User: The target is the chemotaxis protein CheY from Geobacteraceae: MGGNFVVKRRVLIVDDTADIRLMLRYLIERENYEIVAEAADGVEAVERFFECRPDITIMDIDLPFKSGVQAAREILSRNGGARIIFCSGTAKHQELSELGSGGELPSFIRKPFLPAQLYRAMDMQC
The starting nanobody is: QVQLVESGGGSVQAGGSLRLSCAASGYTISGHVNAWFRQAPGKGDERVAVIEDYAGFTNYADSVKGRFTISQDNAKNTVYLQMNSLKPEDTALYYCASLDAAISRADGYNWGQGTQVTVSS

Folding the sequences together gives this model.
């Protein structure tokens, strides 16, 4: 159990770079969150999402096999309430606007980012 | 062009210290993932240390924890590896790597050519 009745928000991190996933784990686990799964590509991301049903998904856009936008589209088509925060080294707002469900643009953090930018995005999804 | 140039390698007796430098050009190291790797004779590559200064993140291989320190100087666009209490098993070609934020993929590292470190008994 969380040992102290603290309910941790459950997080999936998706990035094909192991060092980025280590850094994200370091940042996220320091706060009231739990990393429940990791994925290194967009196909894996969809699989892990439905296996673990996270509260928040941190998703890189530039992923092998299936891009983060394609993975998000697939996730949202089956779970329109999915909470996805994109994190990318390039700002491809056009691709993000093509996620047409819900009417709102998904949250986006441009790499490199300060920890406060990550935490604000994660908390705003509450 | 992105270029990484290592310096500071050499020969030292066990217990000694060396400081490696990795000067970057063609991009800015601040906010990016910067790392040191090593390759010992007949062995594969080992990630020795990694730093990302925005996050205040560092990570070390267990074999060097407590002895090596990675750091960076953004004004000089240079990454450092301070190596203390060196052992013969630290003998290797040491090279730096940097992940460009614009290319945040597993194959997006830029690599230096390396500097030799030799630790004698």
């Amino acid at each position: 159990m969380g040992g102290n009745f603290v309910v941790k928000r459950r997080v999936l991190i998706v990035d094909d770079t192991a060092d980025i996933r280590l850094m994200l784990r370091y940042l996220i686990e320091r706060e009231n969150y739990e990393i429940v799964a990791e994925a290194a590509d967009g196909v894996e991301a969809v699989e892990r999402f439905f296996e673990c049903r996270p509260d928040i998904t941190i998703m890189d856009i530039d992923l092998p096999f299936k891009s983060g936008v394609q993975a998000a589209r697939e996730i949202l088509s089956r779970n329109g309430g999915a909470r996805i925060i994109f994190c990318s080294g390039t700002a491809k707002h056009q691709e993000l606007s093509e996620l047409g469900s819900g009417g709102e643009l998904p949250s986006f953090i441009r790499k490199p980012f300060l920890p406060a930018q990550l935490y604000r995005a994660m908390d705003m999804q509450c | 062009q992105v270029q990484l140039v290592e310096s500071g390698g050499g020969s030292v007796q066990a217990g000694g210290s060396l400081r490696l430098s990795c000067a970057a050009s063609g991009y800015t190291i601040s906010g990016h993932v910067n790392a040191w790797f090593r390759q010992a004779p007949g062995k594969g590559d080992e990630r020795v240390a990694v730093i990302e200064d925005y996050a205040g993140f560092t990570n070390y291989a267990d074999s060097v924890k407590g002895r090596f320190t990675i750091s960076q100087d953004n004004a000089k666009n240079t990454v450092y590896l301070q190596m203390n209490s060196l052992k013969p098993e630290d003998t290797a070609l040491y090279y730096c790597a940097s992940l460009d934020a614009a290319i945040s993929r597993a194959d997006g590292y830029n690599w230096g050519q390396g500097t030799q470190v030799t630790v004698s008994s």
How does it sit?

Expert: Positions are numbered sequentially along each chain. The structures and binding effects here are a model's predictions, not measurements. The binder's CDR2 covers the target's helical residues L22, M23, Y26 and L27 and its P112–L114 loop. CDR3 reaches target D16, T17, D62 and K111, while framework R47 forms a salt bridge with target D19.

User: Binder V50, in CDR2, rests against target D19. What does V50Y do?

Expert: It scores far below the start, with no reliable pose. Tyrosine is probably too bulky for this spot.

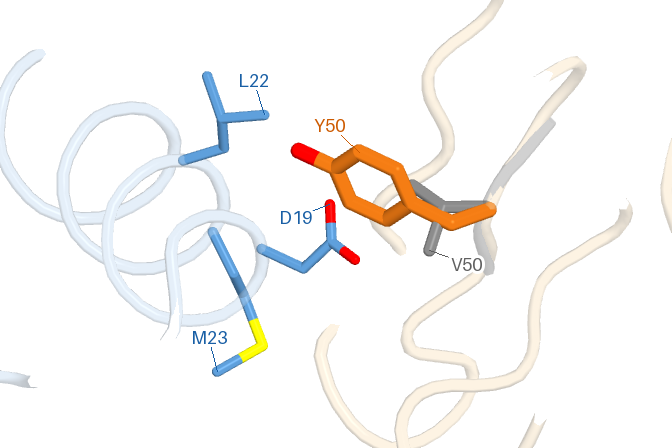
V50Y overlaid on the earlier pose near D19, L22 and M23, with the old side chain gray, the new one orange and target residues blue. Only one of the repeated predictions is pictured each time, with dashes for its possible hydrogen bonds; the discussion ignores those that don't recur across predictions.

User: And G56D, where the CDR2 backbone hydrogen-bonds to target Y26?

Expert: That is expected to be a stronger binder and becomes the current lead. D56 only grazes Y26 and the hydrogen bond is gone, so the contacts don't explain the gain.

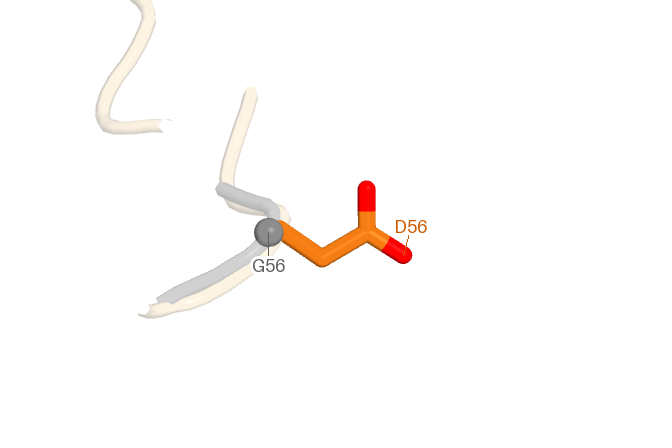
G56D, with no target residue near enough to draw.

User: Next door, A55 touches target M23 and L27. What about A55V?

Expert: It scores far below the current lead, and the model cannot place it confidently. In these surroundings, a branched side chain may not fit.

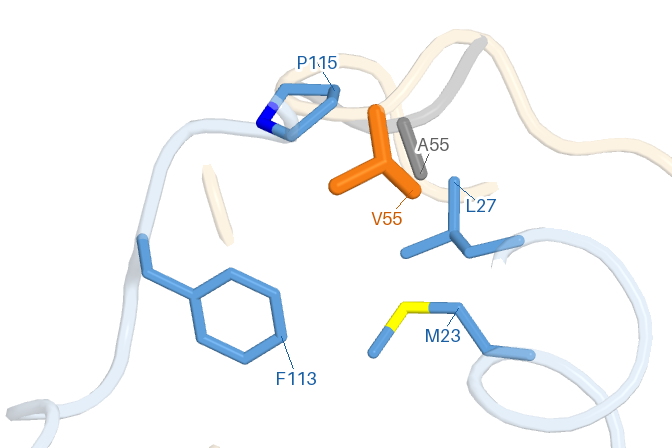
A55V beside target M23, L27, F113 and P115.

User: This step combines G31A, A101G and S104Y. In CDR1, G31 brushes target P112. In CDR3, A101 contacts K111 and P112, and S104 hydrogen-bonds to D60 and K111.

Expert: A much weaker binder is expected, with no trustworthy pose. Tyrosine could crowd serine's polar niche, though no single replacement can be blamed.

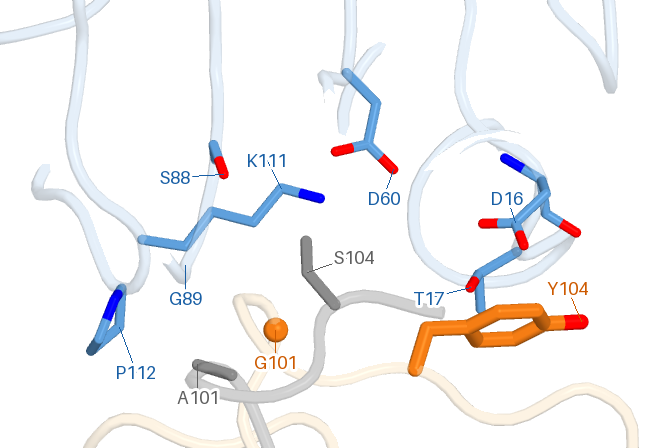
S104Y and A101G on the earlier pose, near target D60, K111 and P112.

User: Binder F57 lies across target L22, M23 and Y26. How does F57L fare?

Expert: It falls far below the current lead and has no dependable pose. Leucine stays hydrophobic, so this helix face seems to need the breadth of an aromatic ring.

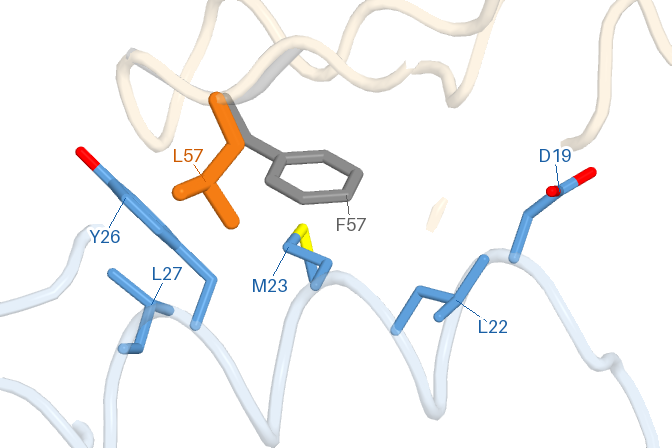
F57L on the earlier pose, facing target L22, M23 and Y26.

User: Take Y54W, R105I and A106R together. Y54 meets target P112, F113 and L114, R105 skims D16, T17 and D62, and A106 makes backbone hydrogen bonds to D16 and T17.

Expert: The trio scores far lower, and its placement is uncertain. Disturbing CDR3 beside the target's acidic loops might be responsible, but the effects can't be separated.

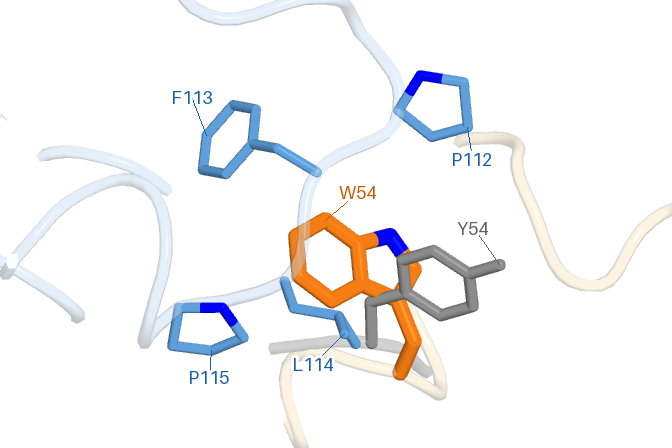
Y54W on the earlier pose, by target P112, F113, L114 and P115.

User: What happens with E52M? That CDR2 glutamate touches target M23.

Expert: It scores above the current lead and takes its place. M52 reaches target D19 and I20 as well as M23. Binder R105 gains a salt bridge to D62, although V33 loses contact with D19, Y54 with L114, and A55 with L27. Methionine likely suits the hydrophobic I20 and M23, and it removes a negative charge near D19.

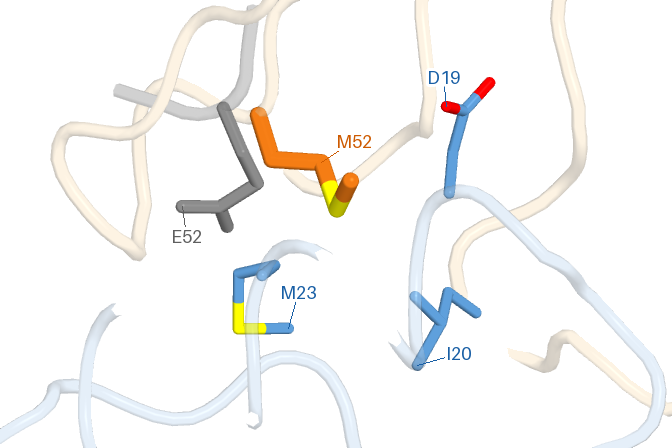
E52M with target D19, I20 and M23.

User: Now D56L, F57L and N59T. Binder D56 and N59 lightly touch target Y26 and L22 respectively, and F57 still spans L22, M23 and Y26.

Expert: This is expected to bind far more weakly, and no convincing pose emerges. F57L already scored poorly alone and could account for it, leaving the other two unjudged.

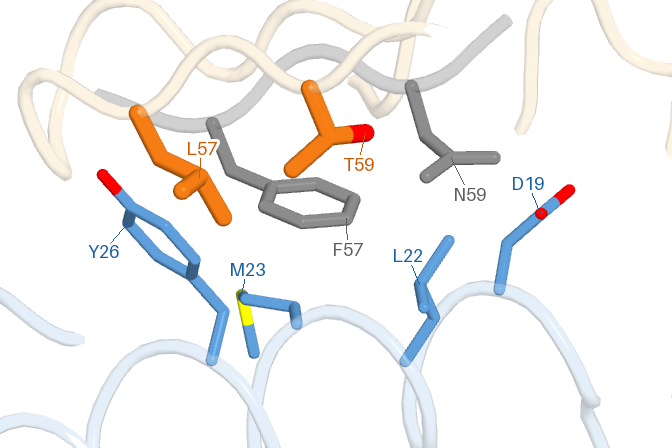
F57L and N59T near target L22, M23 and Y26.

User: Binder Y54 now leans on just target P112. What about Y54L?

Expert: It scores well below the current lead, a large drop. Yet L54 touches P112 and L114, binder N59 settles against L22, and S104 gains hydrogen bonds to T17 and K111. These contacts don't explain the loss, though the site may prefer a ring.

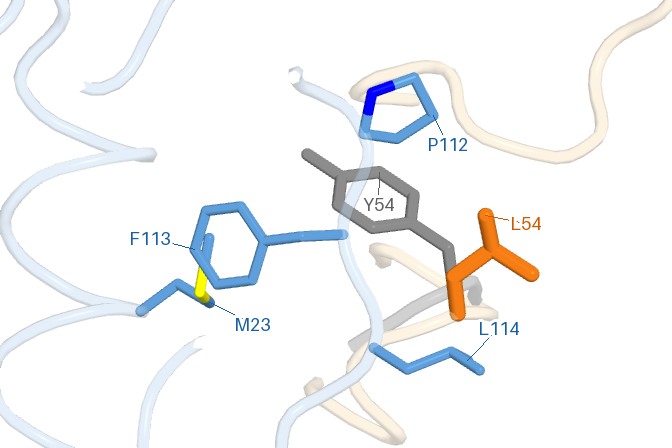
Y54L among target M23, P112, F113 and L114.

User: Suppose Y54W, A55V and A106S come together. Y54 contacts target P112, A55 contacts M23, and A106 lies against D16 with a backbone hydrogen bond.

Expert: A stronger binder is expected, and all three are carried into the current lead. W54 spans target I20, M23, P112 and F113, while V55 reaches M23, L27, F113 and P115. S106 keeps alanine's contacts, and binder S104 gains hydrogen bonds to T17 and K111.

The larger side chains plausibly fill the hydrophobic space between the target's helix and loop, though none earns sole credit. A55V scored far lower in an earlier setting, so its fit seems to depend on the other changes, perhaps M52 or W54.

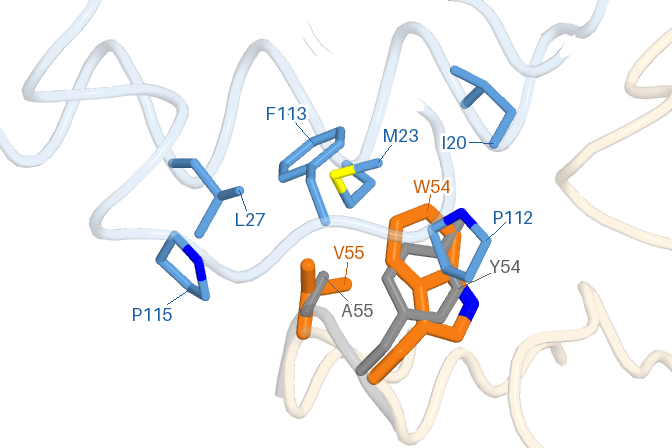
Y54W and A55V against target I20, M23, L27, P112, F113 and P115.

User: In CDR1, V33 touches target I20. How does V33I compare?

Expert: It scores below the current lead. I33 still touches only I20, so the extra carbon may add bulk without useful contact.

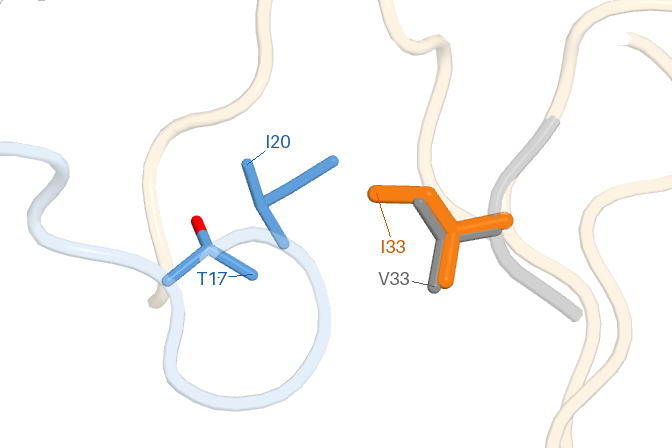
V33I next to target T17 and I20.

User: And F57W, at the ring covering target L22, M23 and Y26?

Expert: It scores about level, so F57 stays. Tryptophan covers the same residues, which suggests that either ring serves.

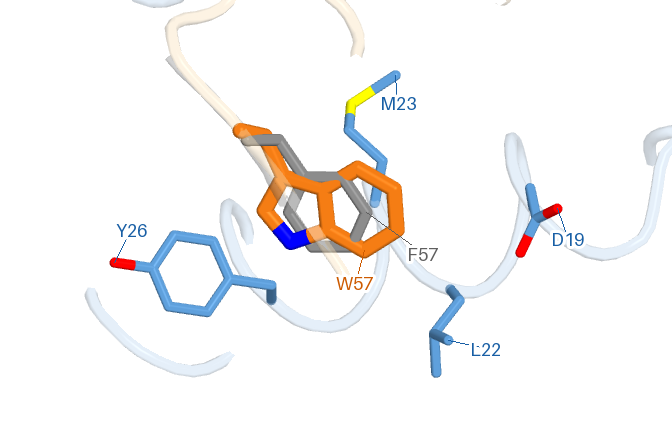
F57W over target L22, M23 and Y26.

User: Consider S104R, R105L and Y109L in CDR3. S104 hydrogen-bonds to target T17 and K111, R105 forms salt bridges with D16 and D62, and Y109 grazes T17 and D19.

Expert: The expectation is a far weaker binder, without a credible pose. Leucine cannot form those salt bridges, and arginine at 104 could repel target K111, but neither effect is isolated.

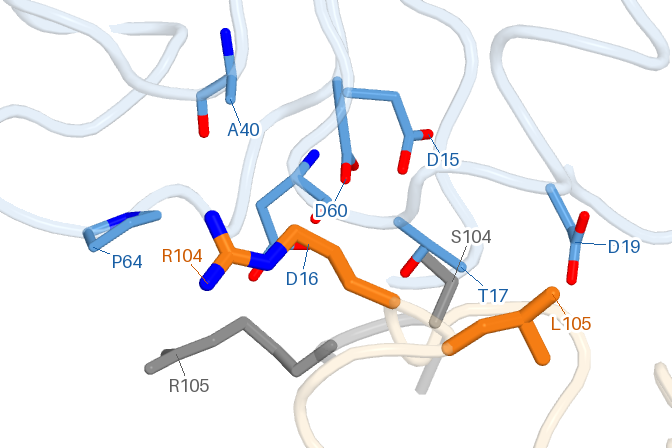
S104R and R105L on the earlier pose, near target D16, T17 and D60.

User: Binder W54 contacts target I20, M23, P112 and F113. What does W54V do?

Expert: The variant scores far below the current lead and cannot be positioned reliably. Valine is presumably too short to bridge helix and loop. Like leucine, it also lacks a ring.

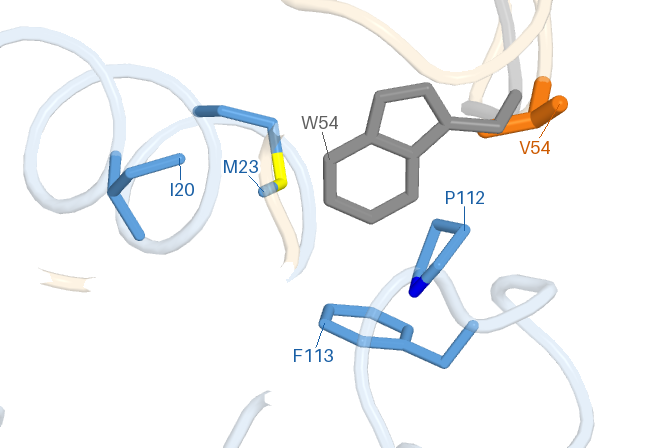
W54V with target I20, M23, P112 and F113.

User: What about L99H, where the CDR3 leucine rests on target T17?

Expert: It is expected to be a weaker binder. H99 hardly reaches T17, binder A101 loses contact with P112, and R105 loses its salt bridge to D16. The polar ring may nudge CDR3 out of position.

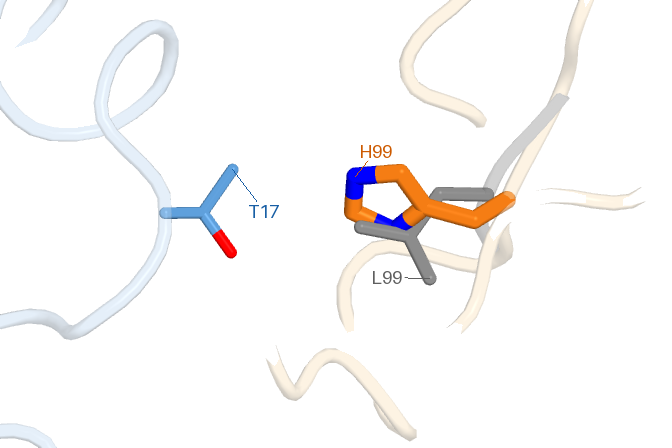
L99H beside target T17.

User: How about V55A, R105S and Y109F? V55 meets target M23, L27, F113 and P115, R105 pairs with D16 and D62, and Y109 brushes T17 and D19.

Expert: Together they score far below the current lead. A55 retains only M23, S105 merely skims D16 and T17, and F109 has no consistent contact. Binder A101, S104 and S106 also lose contacts with P112, T17 and D16 respectively. Lost hydrophobic contact and lost salt bridges probably both contribute.

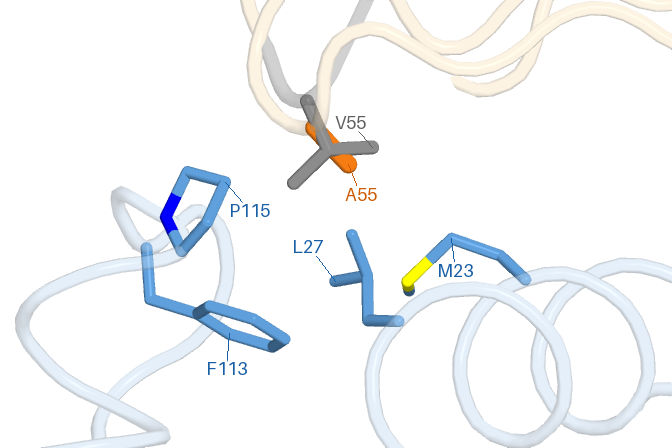
V55A near target M23, L27, F113 and P115.

User: Which design comes out best?

Expert: The one carrying E52M, Y54W, A55V, G56D and A106S. It scores far above the start, and its interface is predicted with confidence.
Its sequence is: QVQLVESGGGSVQAGGSLRLSCAASGYTISGHVNAWFRQAPGKGDERVAVIMDWVDFTNYADSVKGRFTISQDNAKNTVYLQMNSLKPEDTALYYCASLDAAISRSDGYNWGQGTQVTVSS

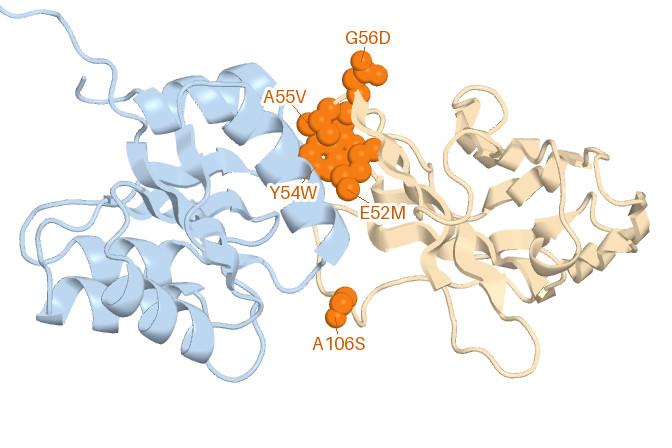
The final complex, with the target pale blue, the binder pale orange and side chains that differ from the start as orange spheres.

User: So what does this target want from a binder?

Expert: The predictions favor a hydrophobic CDR2 over target I20, M23, L27 and P112–P115. That means methionine at binder position 52, tryptophan at 54 and, in that company, valine at 55. Position 57 suits phenylalanine or tryptophan against target L22, M23 and Y26. Aspartate is favored over glycine at 56, for unclear reasons.

The favored design also has polar anchors. Binder R47 pairs with target D19, R105 with D16 and D62, and the small S104 and S106 hydrogen-bond to T17, K111 and D16. The evidence here is less direct, since R47 is never varied and the others change only in groups.

The predictions argue against aliphatic side chains at 54 or 57, extra bulk at 33 or 50, histidine for L99, and combinations that remove R105 or enlarge S104.